User: The target is a bacterial OmpR/PhoB-type domain-containing protein.

Target sequence: MFVRWPAQIDLRNRCKRDGVPRLLVVEAGARPPVCNDPFEDWVRAPISREDLDARVKALQNRLDDRQIPTLDSAGTLSYGPHSITISNVQTELMELLIEHFGEVVYRHELTQRLAERVQRPTRNSLDLHIMRLRRRLLPTDLVIRTAWGRGYALETEAG

Starting binder: GPEEKYKRIVNMVDNMNEKGYKELVKEINALVQDEDDKKNYKDAALILYELAVDYRTSNLSERVKRKIYKLMFEIAEFIINGLEISERKLEQ

Folding the sequences together gives this model.
């Protein structure tokens, strides 16, 4: 969303309330806005196409970084407004699923990761560990999709 | 056929209360001979039952209820596939 600044201050405020990414185009002679929000940036016209594309790309990269789940050494999984704690076994699976976020991870890769990293391997099948992980993810916007005949993918819930 | 399996899965999900859970555990104990498989299917049955309780008793959004039901269906399918394999082994 492009917003003229300060002429379209009402539009800027509406976008801010609604969480809509926006680029403020500062009018000649106006003071630039203060942008505290990672979904907001500003430019001053005239601007070259190349410079505009770079600013749009930087804004998009900040949005993309906030849409990737993170997992710390204590087993705390964070995604958007949600944070949950998961077990050591779940951490090993999630690390590999996050590394390939949005892509299928094959069953053999997931089972190999468990065998390499867990000090006391369990007799539970991979499918049971995935079921338990899916239950832990219920409060979040993350889902694990079954890719039948291949494995699993960690994705953002559609819709 | 596939329609019969689908109906069996839906029936298991829709009837997953304390009585349904106990009957399922009894069926697993009777049909599944391998002790590791028996544990896996009983663990899955417990997860299914706990989700069914959450589905009925929690003040949850429709979005979360749909997610719970989908997961219940997948677990029921896992159990039913395992029981069908176990039934065939006993008939040999």
């Amino acid at each position: 969303m492009f917003v003229r600044w300060p002429a379209q201050i009402d539009l800027r405020n509406r976008c801010k309330r609604d969480g809509v990414p926006r680029l403020l185009v500062v009018e000649a002679g106006a003071r630039p806005p203060v942008c505290n929000d990672p979904f907001e940036d500003w430019v001053r016209a005239p601007i070259s196409r190349e410079d505009l594309d770079a600013r749009v790309k930087a804004l998009q990269n900040r949005l993309d970084d906030r849409q990737i789940p993170t997992l710390d050494s204590a087993g705390t999984l964070s995604y958007g407004p949600h944070s949950i704690t998961i077990s050591n076994v779940q951490t090993e699976l999630m690390e590999l699923l996050i590394e390939h976020f949005g892509e299928v991870v094959y069953r053999h890769e997931l089972t190999q990761r468990l065998a390499e990293r867990v000090q006391r391997p369990t007799r539970n099948s991979l499918d049971l560990h995935i079921m338990r992980l899916r239950r832990r993810l219920l409060p979040t916007d993350l889902v694990i999709r079954t890719a039948w005949g291949r494995g699993y993918a960690l994705e953002t819930e559609a819709g | 056929g596939p329609e019969e399996k689908y109906k069996r899965i839906v029936n298991m999900v829709d009837n997953m209360n304390e009585k349904g859970y106990k009957e399922l555990v009894k069926e697993i104990n009777a049909l599944v001979q391998d002790e590791d498989d028996k544990k896996n299917y009983k663990d899955a049955a417990l997860i299914l039952y706990e989700l069914a309780v959450d589905y009925r008793t929690s003040n949850l959004s429709e979005r979360v209820k749909r997610k719970i039901y989908k997961l219940m269906f997948e677990i029921a399918e896992f159990i039913i596939n395992g029981l069908e394999i176990s039934e065939r082994k006993l008939e040999q």

All structures, and all verdicts on whether a substitution strengthens, weakens or maintains binding, are computed rather than measured.

What does K67V do in the binder's helix 4?

Expert: It underperforms badly in silico. Binder Lys67 hydrogen-bonds to the backbone of target Leu138 and Thr140, rests against Leu138 and Glu157, and forms a salt bridge with Glu157. Valine lacks the reach and charge for those polar contacts, which may be why the variant cannot be placed reliably on the target.

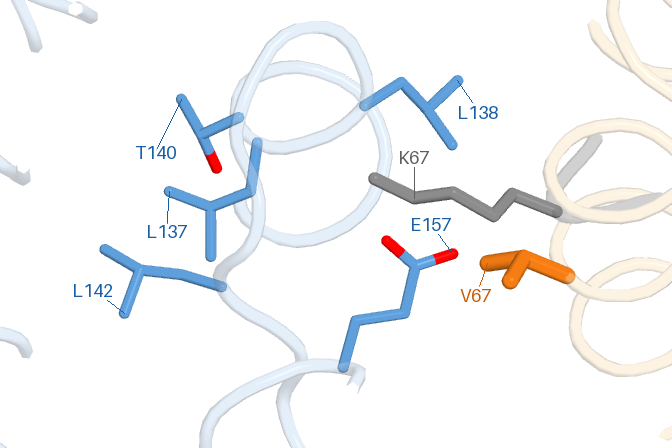
K67V, with the old side chain gray, the new one orange, and target residues including Leu138, Thr140 and Glu157 blue. Throughout, dashed lines are the polar contacts of just the one model drawn; the discussion ignores those that don't recur across predictions.

User: And a larger side chain there, K67F?

Expert: This too is strongly disfavored by the calculation, and no dependable complex emerges. Hydrophobic bulk apparently cannot replace lysine's charged, hydrogen-bonding tip.

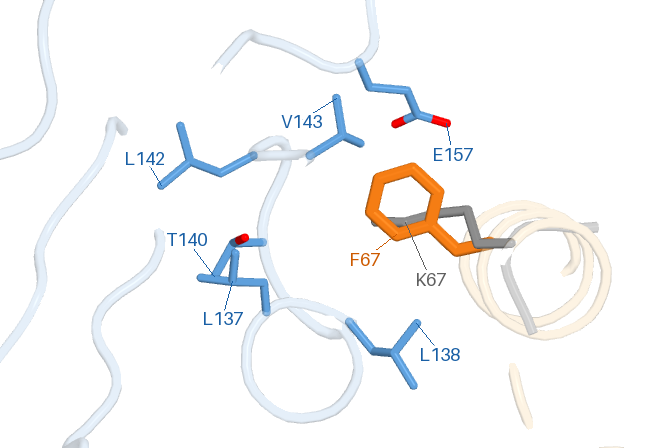
K67F beside target Leu138, Thr140, Val143 and Glu157.

User: What about D43N, in helix 3?

Expert: The variant underperforms in silico. Asparagine still lies against target Leu128, but the aspartate's salt bridge to target Arg132 is gone. Losing a negative charge beside this arginine-rich helix is a plausible cause.

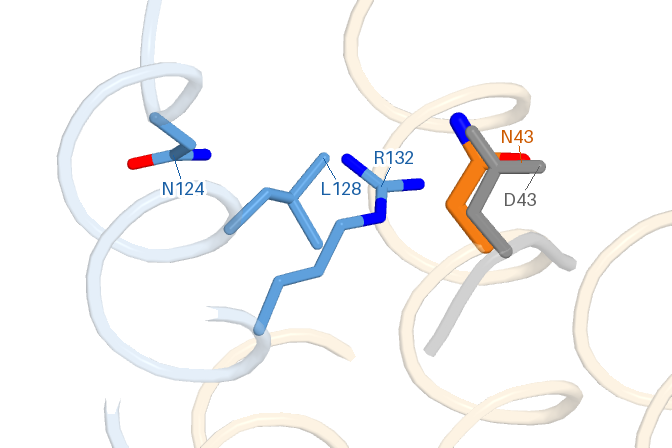
D43N with target Asn124, Leu128 and Arg132.

User: How does N40W fare, one turn earlier?

Expert: It is predicted to be severely damaging. Binder Asn40 sits against target Leu128, whereas the tryptophan variant has no trustworthy binding arrangement. The indole may be too large for the space.

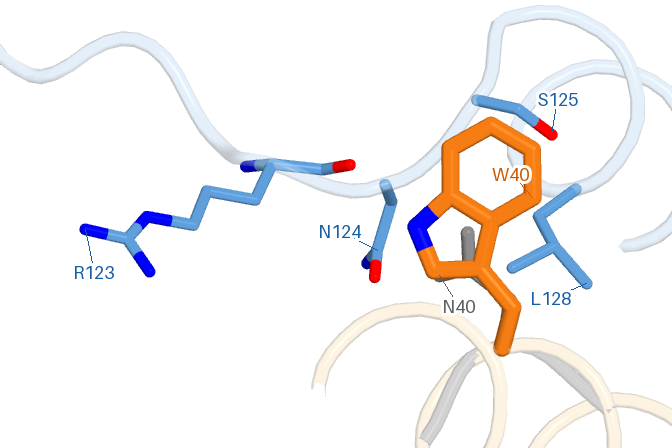
N40W, overlaid on the parent's pose, near target Arg123, Asn124, Ser125 and Leu128.

User: What happens with I85E, in helix 4?

Expert: It outperforms the start in silico and becomes the parent sequence. Neither isoleucine nor glutamate touches the target consistently here, so the contacts do not explain the gain.

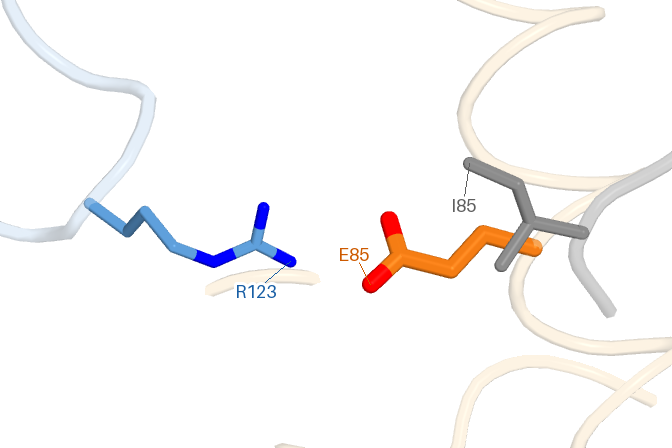
I85E and target Arg123.

User: On that background, what does N40H do?

Expert: The calculation disfavors it. Histidine keeps the contact with target Leu128, leans on Asn124 and hydrogen-bonds to that residue's backbone. Meanwhile, binder Asp43 loses its salt bridge to target Arg132. Fitting the ring may disturb its surroundings more than the added contacts repay.

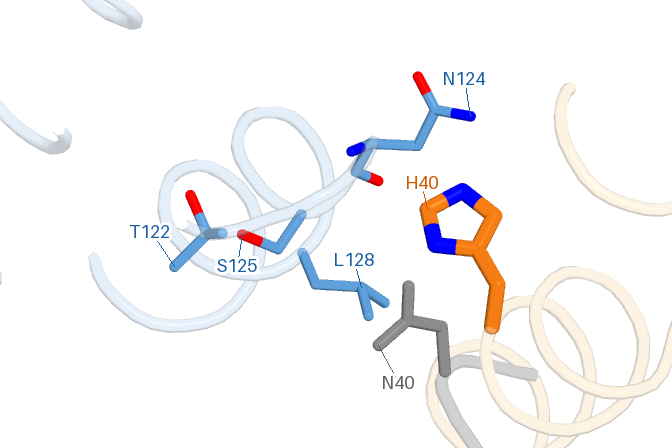
N40H among target Thr122, Asn124, Ser125 and Leu128.

User: And N40D?

Expert: This is predicted to be highly advantageous, and it joins I85E in the parent sequence. Binder Asp40 keeps the contact with target Leu128 and now also nestles against Thr122 and Asn124, hydrogen-bonding to both. Elsewhere, binder Glu50 gains contact with target Arg135, while binder Phe78 loses target Asp127. Aspartate is about the size of asparagine, so the carboxylate probably makes the difference: it accepts hydrogen bonds well and suits a spot where a basic loop enters a helix.

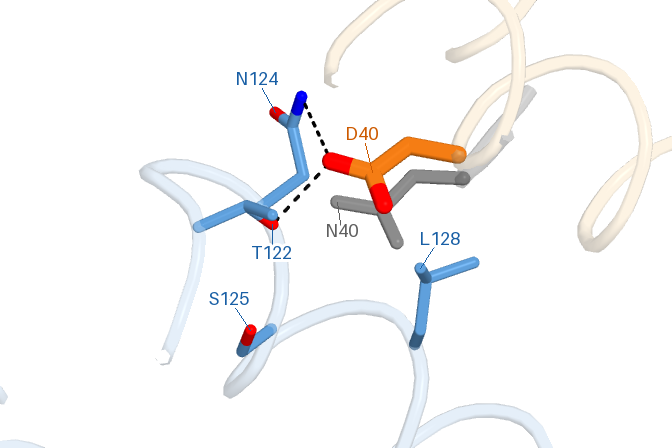
N40D with target Thr122, Asn124, Ser125 and Leu128.

User: What is the effect of F78P, in helix 4?

Expert: It underperforms by a wide margin in silico. Binder Phe78 covers target Asn124 and Met131, while proline only grazes Met131. The salt bridges from binder Asp43 to target Arg132 and from binder Glu85 to target Arg123 also vanish, though binder Asp37 gains a hydrogen bond to target Asn124. Both the missing ring and proline's tendency to break helices could contribute.

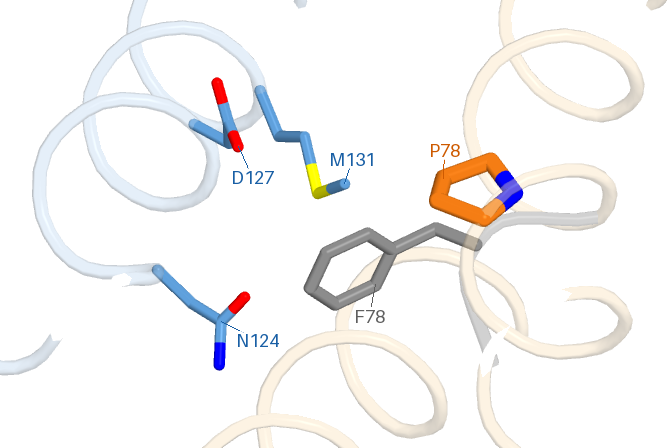
F78P facing target Asn124, Asp127 and Met131.

User: How about E85Q?

Expert: It is predicted to be tolerated, with no real change, so the parent sequence keeps Glu85. In the current parent that glutamate pairs with target Arg123, while glutamine finds no lasting partner. The bridge from binder Asp43 to target Arg132 also goes, so neither pairing seems essential in this background. The earlier gain at position 85 may owe more to replacing isoleucine with something polar than to charge.

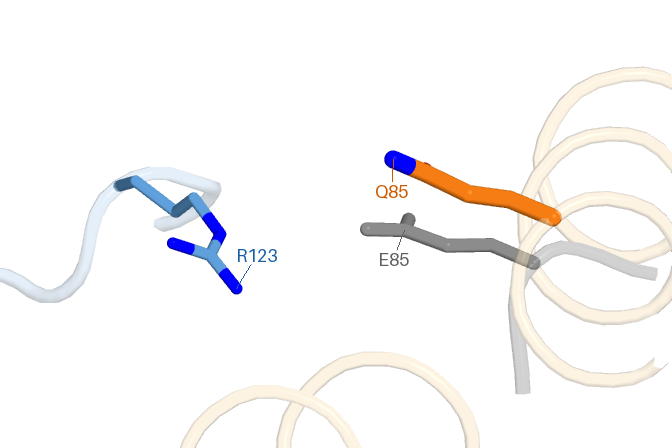
E85Q and target Arg123.

User: What does D40F do?

Expert: The calculation heavily disfavors it. Binder Asp40 fits against target Thr122, Asn124 and Leu128, but phenylalanine yields no convincing complex. Its side chain cannot make aspartate's hydrogen bonds, and the tryptophan and histidine results also suggest that rings fit poorly here.

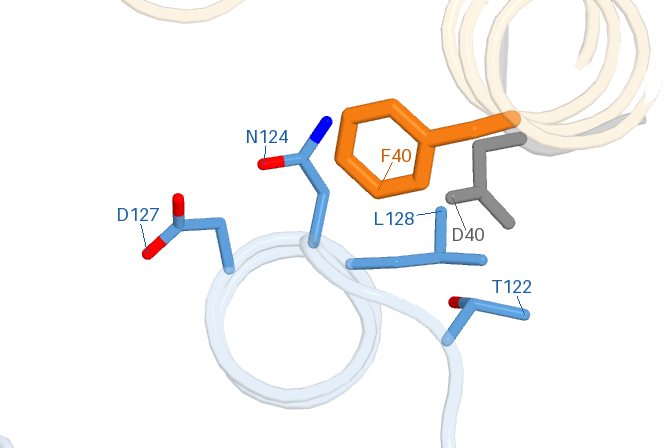
D40F near target Thr122, Asn124, Asp127 and Leu128.

User: And R63N, in helix 4?

Expert: It performs about like the parent sequence in silico and is not carried forward. Binder Arg63 forms a salt bridge with target Glu157, which asparagine scarcely reaches. Binder Glu50 and Lys67 also lose their packing against target Arg135 and Glu157, respectively, and binder Glu85 loses its bridge to target Arg123. These contacts appear dispensable.

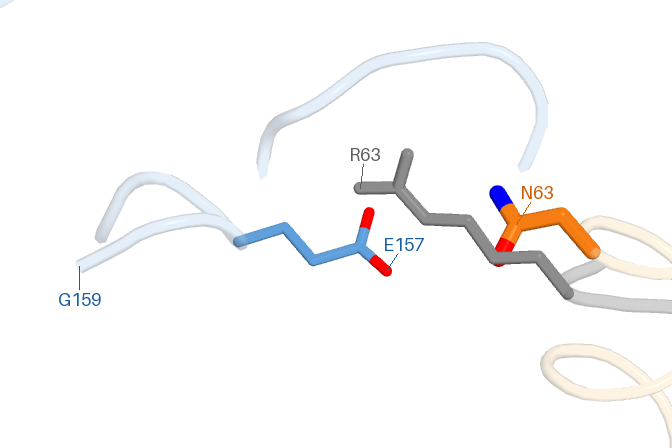
R63N beside target Glu157 and Gly159.

User: What about D54L, in helix 3?

Expert: That substitution is predicted to be very damaging. Binder Asp54 pairs with target Arg135, and with leucine the binder's placement becomes unreliable. The arginine probably needs an oppositely charged partner here.

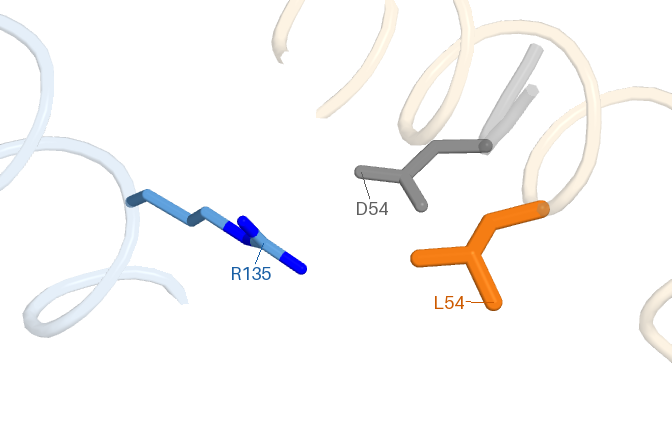
D54L opposite target Arg135.

User: How does Y41E, in the same helix, compare?

Expert: It falls far below the parent sequence in silico. Binder Tyr41 only brushes target Arg123 and Asn124, and glutamate makes no persistent contact, yet the binder shifts. Its Asp37 loses a salt bridge to target Arg123, and its Asp40 loses both the packing against target Thr122 and the hydrogen bond to Asn124. Another negative charge beside those aspartates may unsettle their arrangement.

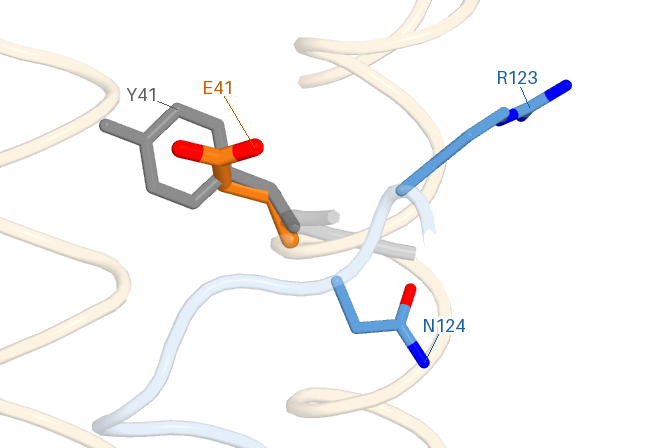
Y41E with target Arg123 and Asn124.

User: What does I68T do in helix 4?

Expert: It is favored by the calculation and enters the parent sequence. Threonine rests on target Leu138 as isoleucine does, and binder Leu71 now reaches that leucine too. The smaller side chain may let its neighbor settle closer.

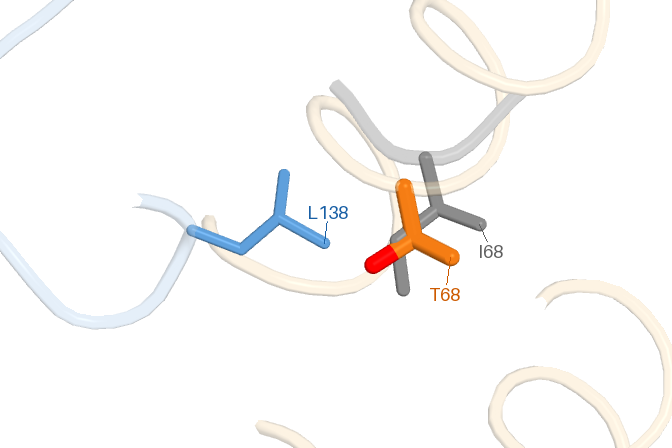
I68T against target Leu138.

User: And K67R?

Expert: It is predicted to be tolerated without a clear gain, so Lys67 stays. Arginine preserves the packing, the salt bridge to target Glu157 and the hydrogen bonds to the backbone of target Leu138 and Thr140, adding others to the backbone of Leu137 and Leu142. Set against valine and phenylalanine, this suggests that the site needs a long, positive hydrogen-bond donor, and that lysine already suffices.

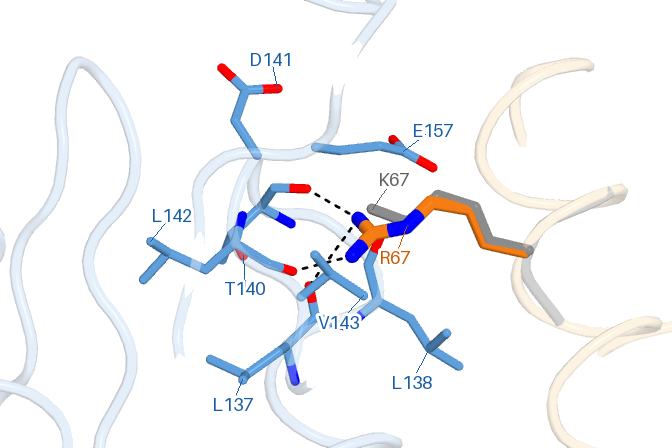
K67R, with the parent overlaid on the variant's pose, near target Leu137, Leu138, Thr140, Leu142 and Glu157.

User: What happens with Y41Q?

Expert: The calculation is essentially indifferent, and the parent sequence retains Tyr41. Glutamine gives up tyrosine's faint contact with target Arg123 and Asn124. Binder Asp40 gains a hydrogen bond to the backbone of target Asn124, and binder Glu50 a salt bridge to target Arg132, while binder Lys89 comes near the like-charged target Arg123. Since glutamine resembles glutamate in shape, the Y41E penalty likely comes from the charge rather than the missing ring.

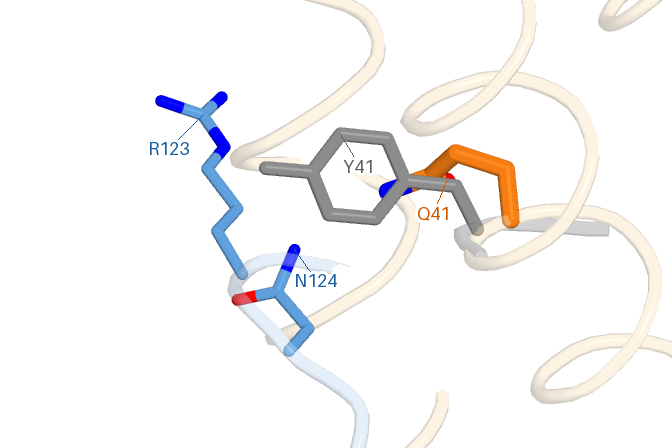
Y41Q with target Arg123 and Asn124.

User: Which sequence ranks highest overall?

Expert: The variant carrying N40D, I68T and I85E, which far outperforms the start in silico and has a confidently modelled interface.

Final binder: GPEEKYKRIVNMVDNMNEKGYKELVKEINALVQDEDDKKDYKDAALILYELAVDYRTSNLSERVKRKTYKLMFEIAEFIINGLEESERKLEQ

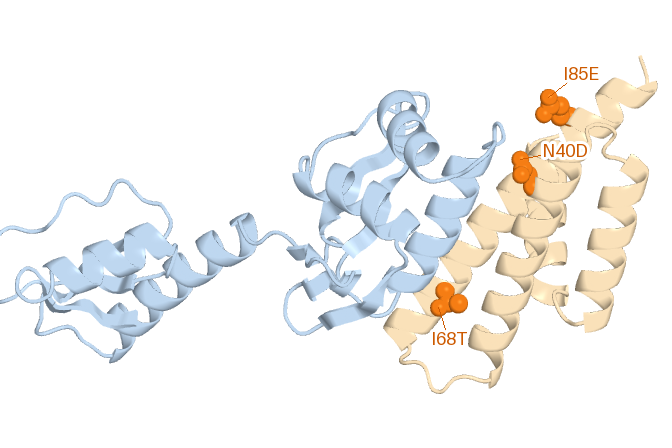
The whole final complex, with the target pale blue, the binder pale orange, and the side chains changed by N40D, I68T and I85E as orange spheres.

User: What does this target want from a binder?

Expert: The predictions favor an acidic helix 3 facing the target's arginines. Binder position 40 does best as a compact aspartate that hydrogen-bonds to target Thr122 and Asn124, and position 54 as an acid paired with target Arg135. Aspartate is also preferred to asparagine at 43, although its salt bridge comes and goes.

On helix 4, they favor lysine or arginine at 67, reaching target Glu157 and the backbone around Leu138 and Thr140. Threonine is preferred to isoleucine at 68, where it shares target Leu138 with binder Val64 and Leu71. Binder Ile47, Ile75 and Phe78 give target Met131 a hydrophobic cover, though of these only Phe78 is probed by a variant. There is more latitude at binder positions 63, which accepts asparagine, and 85, which takes glutamate or glutamine.

The predictions argue against aromatic rings at binder position 40, glutamate at 41, leucine at 54, hydrophobic side chains at 67 and proline at 78.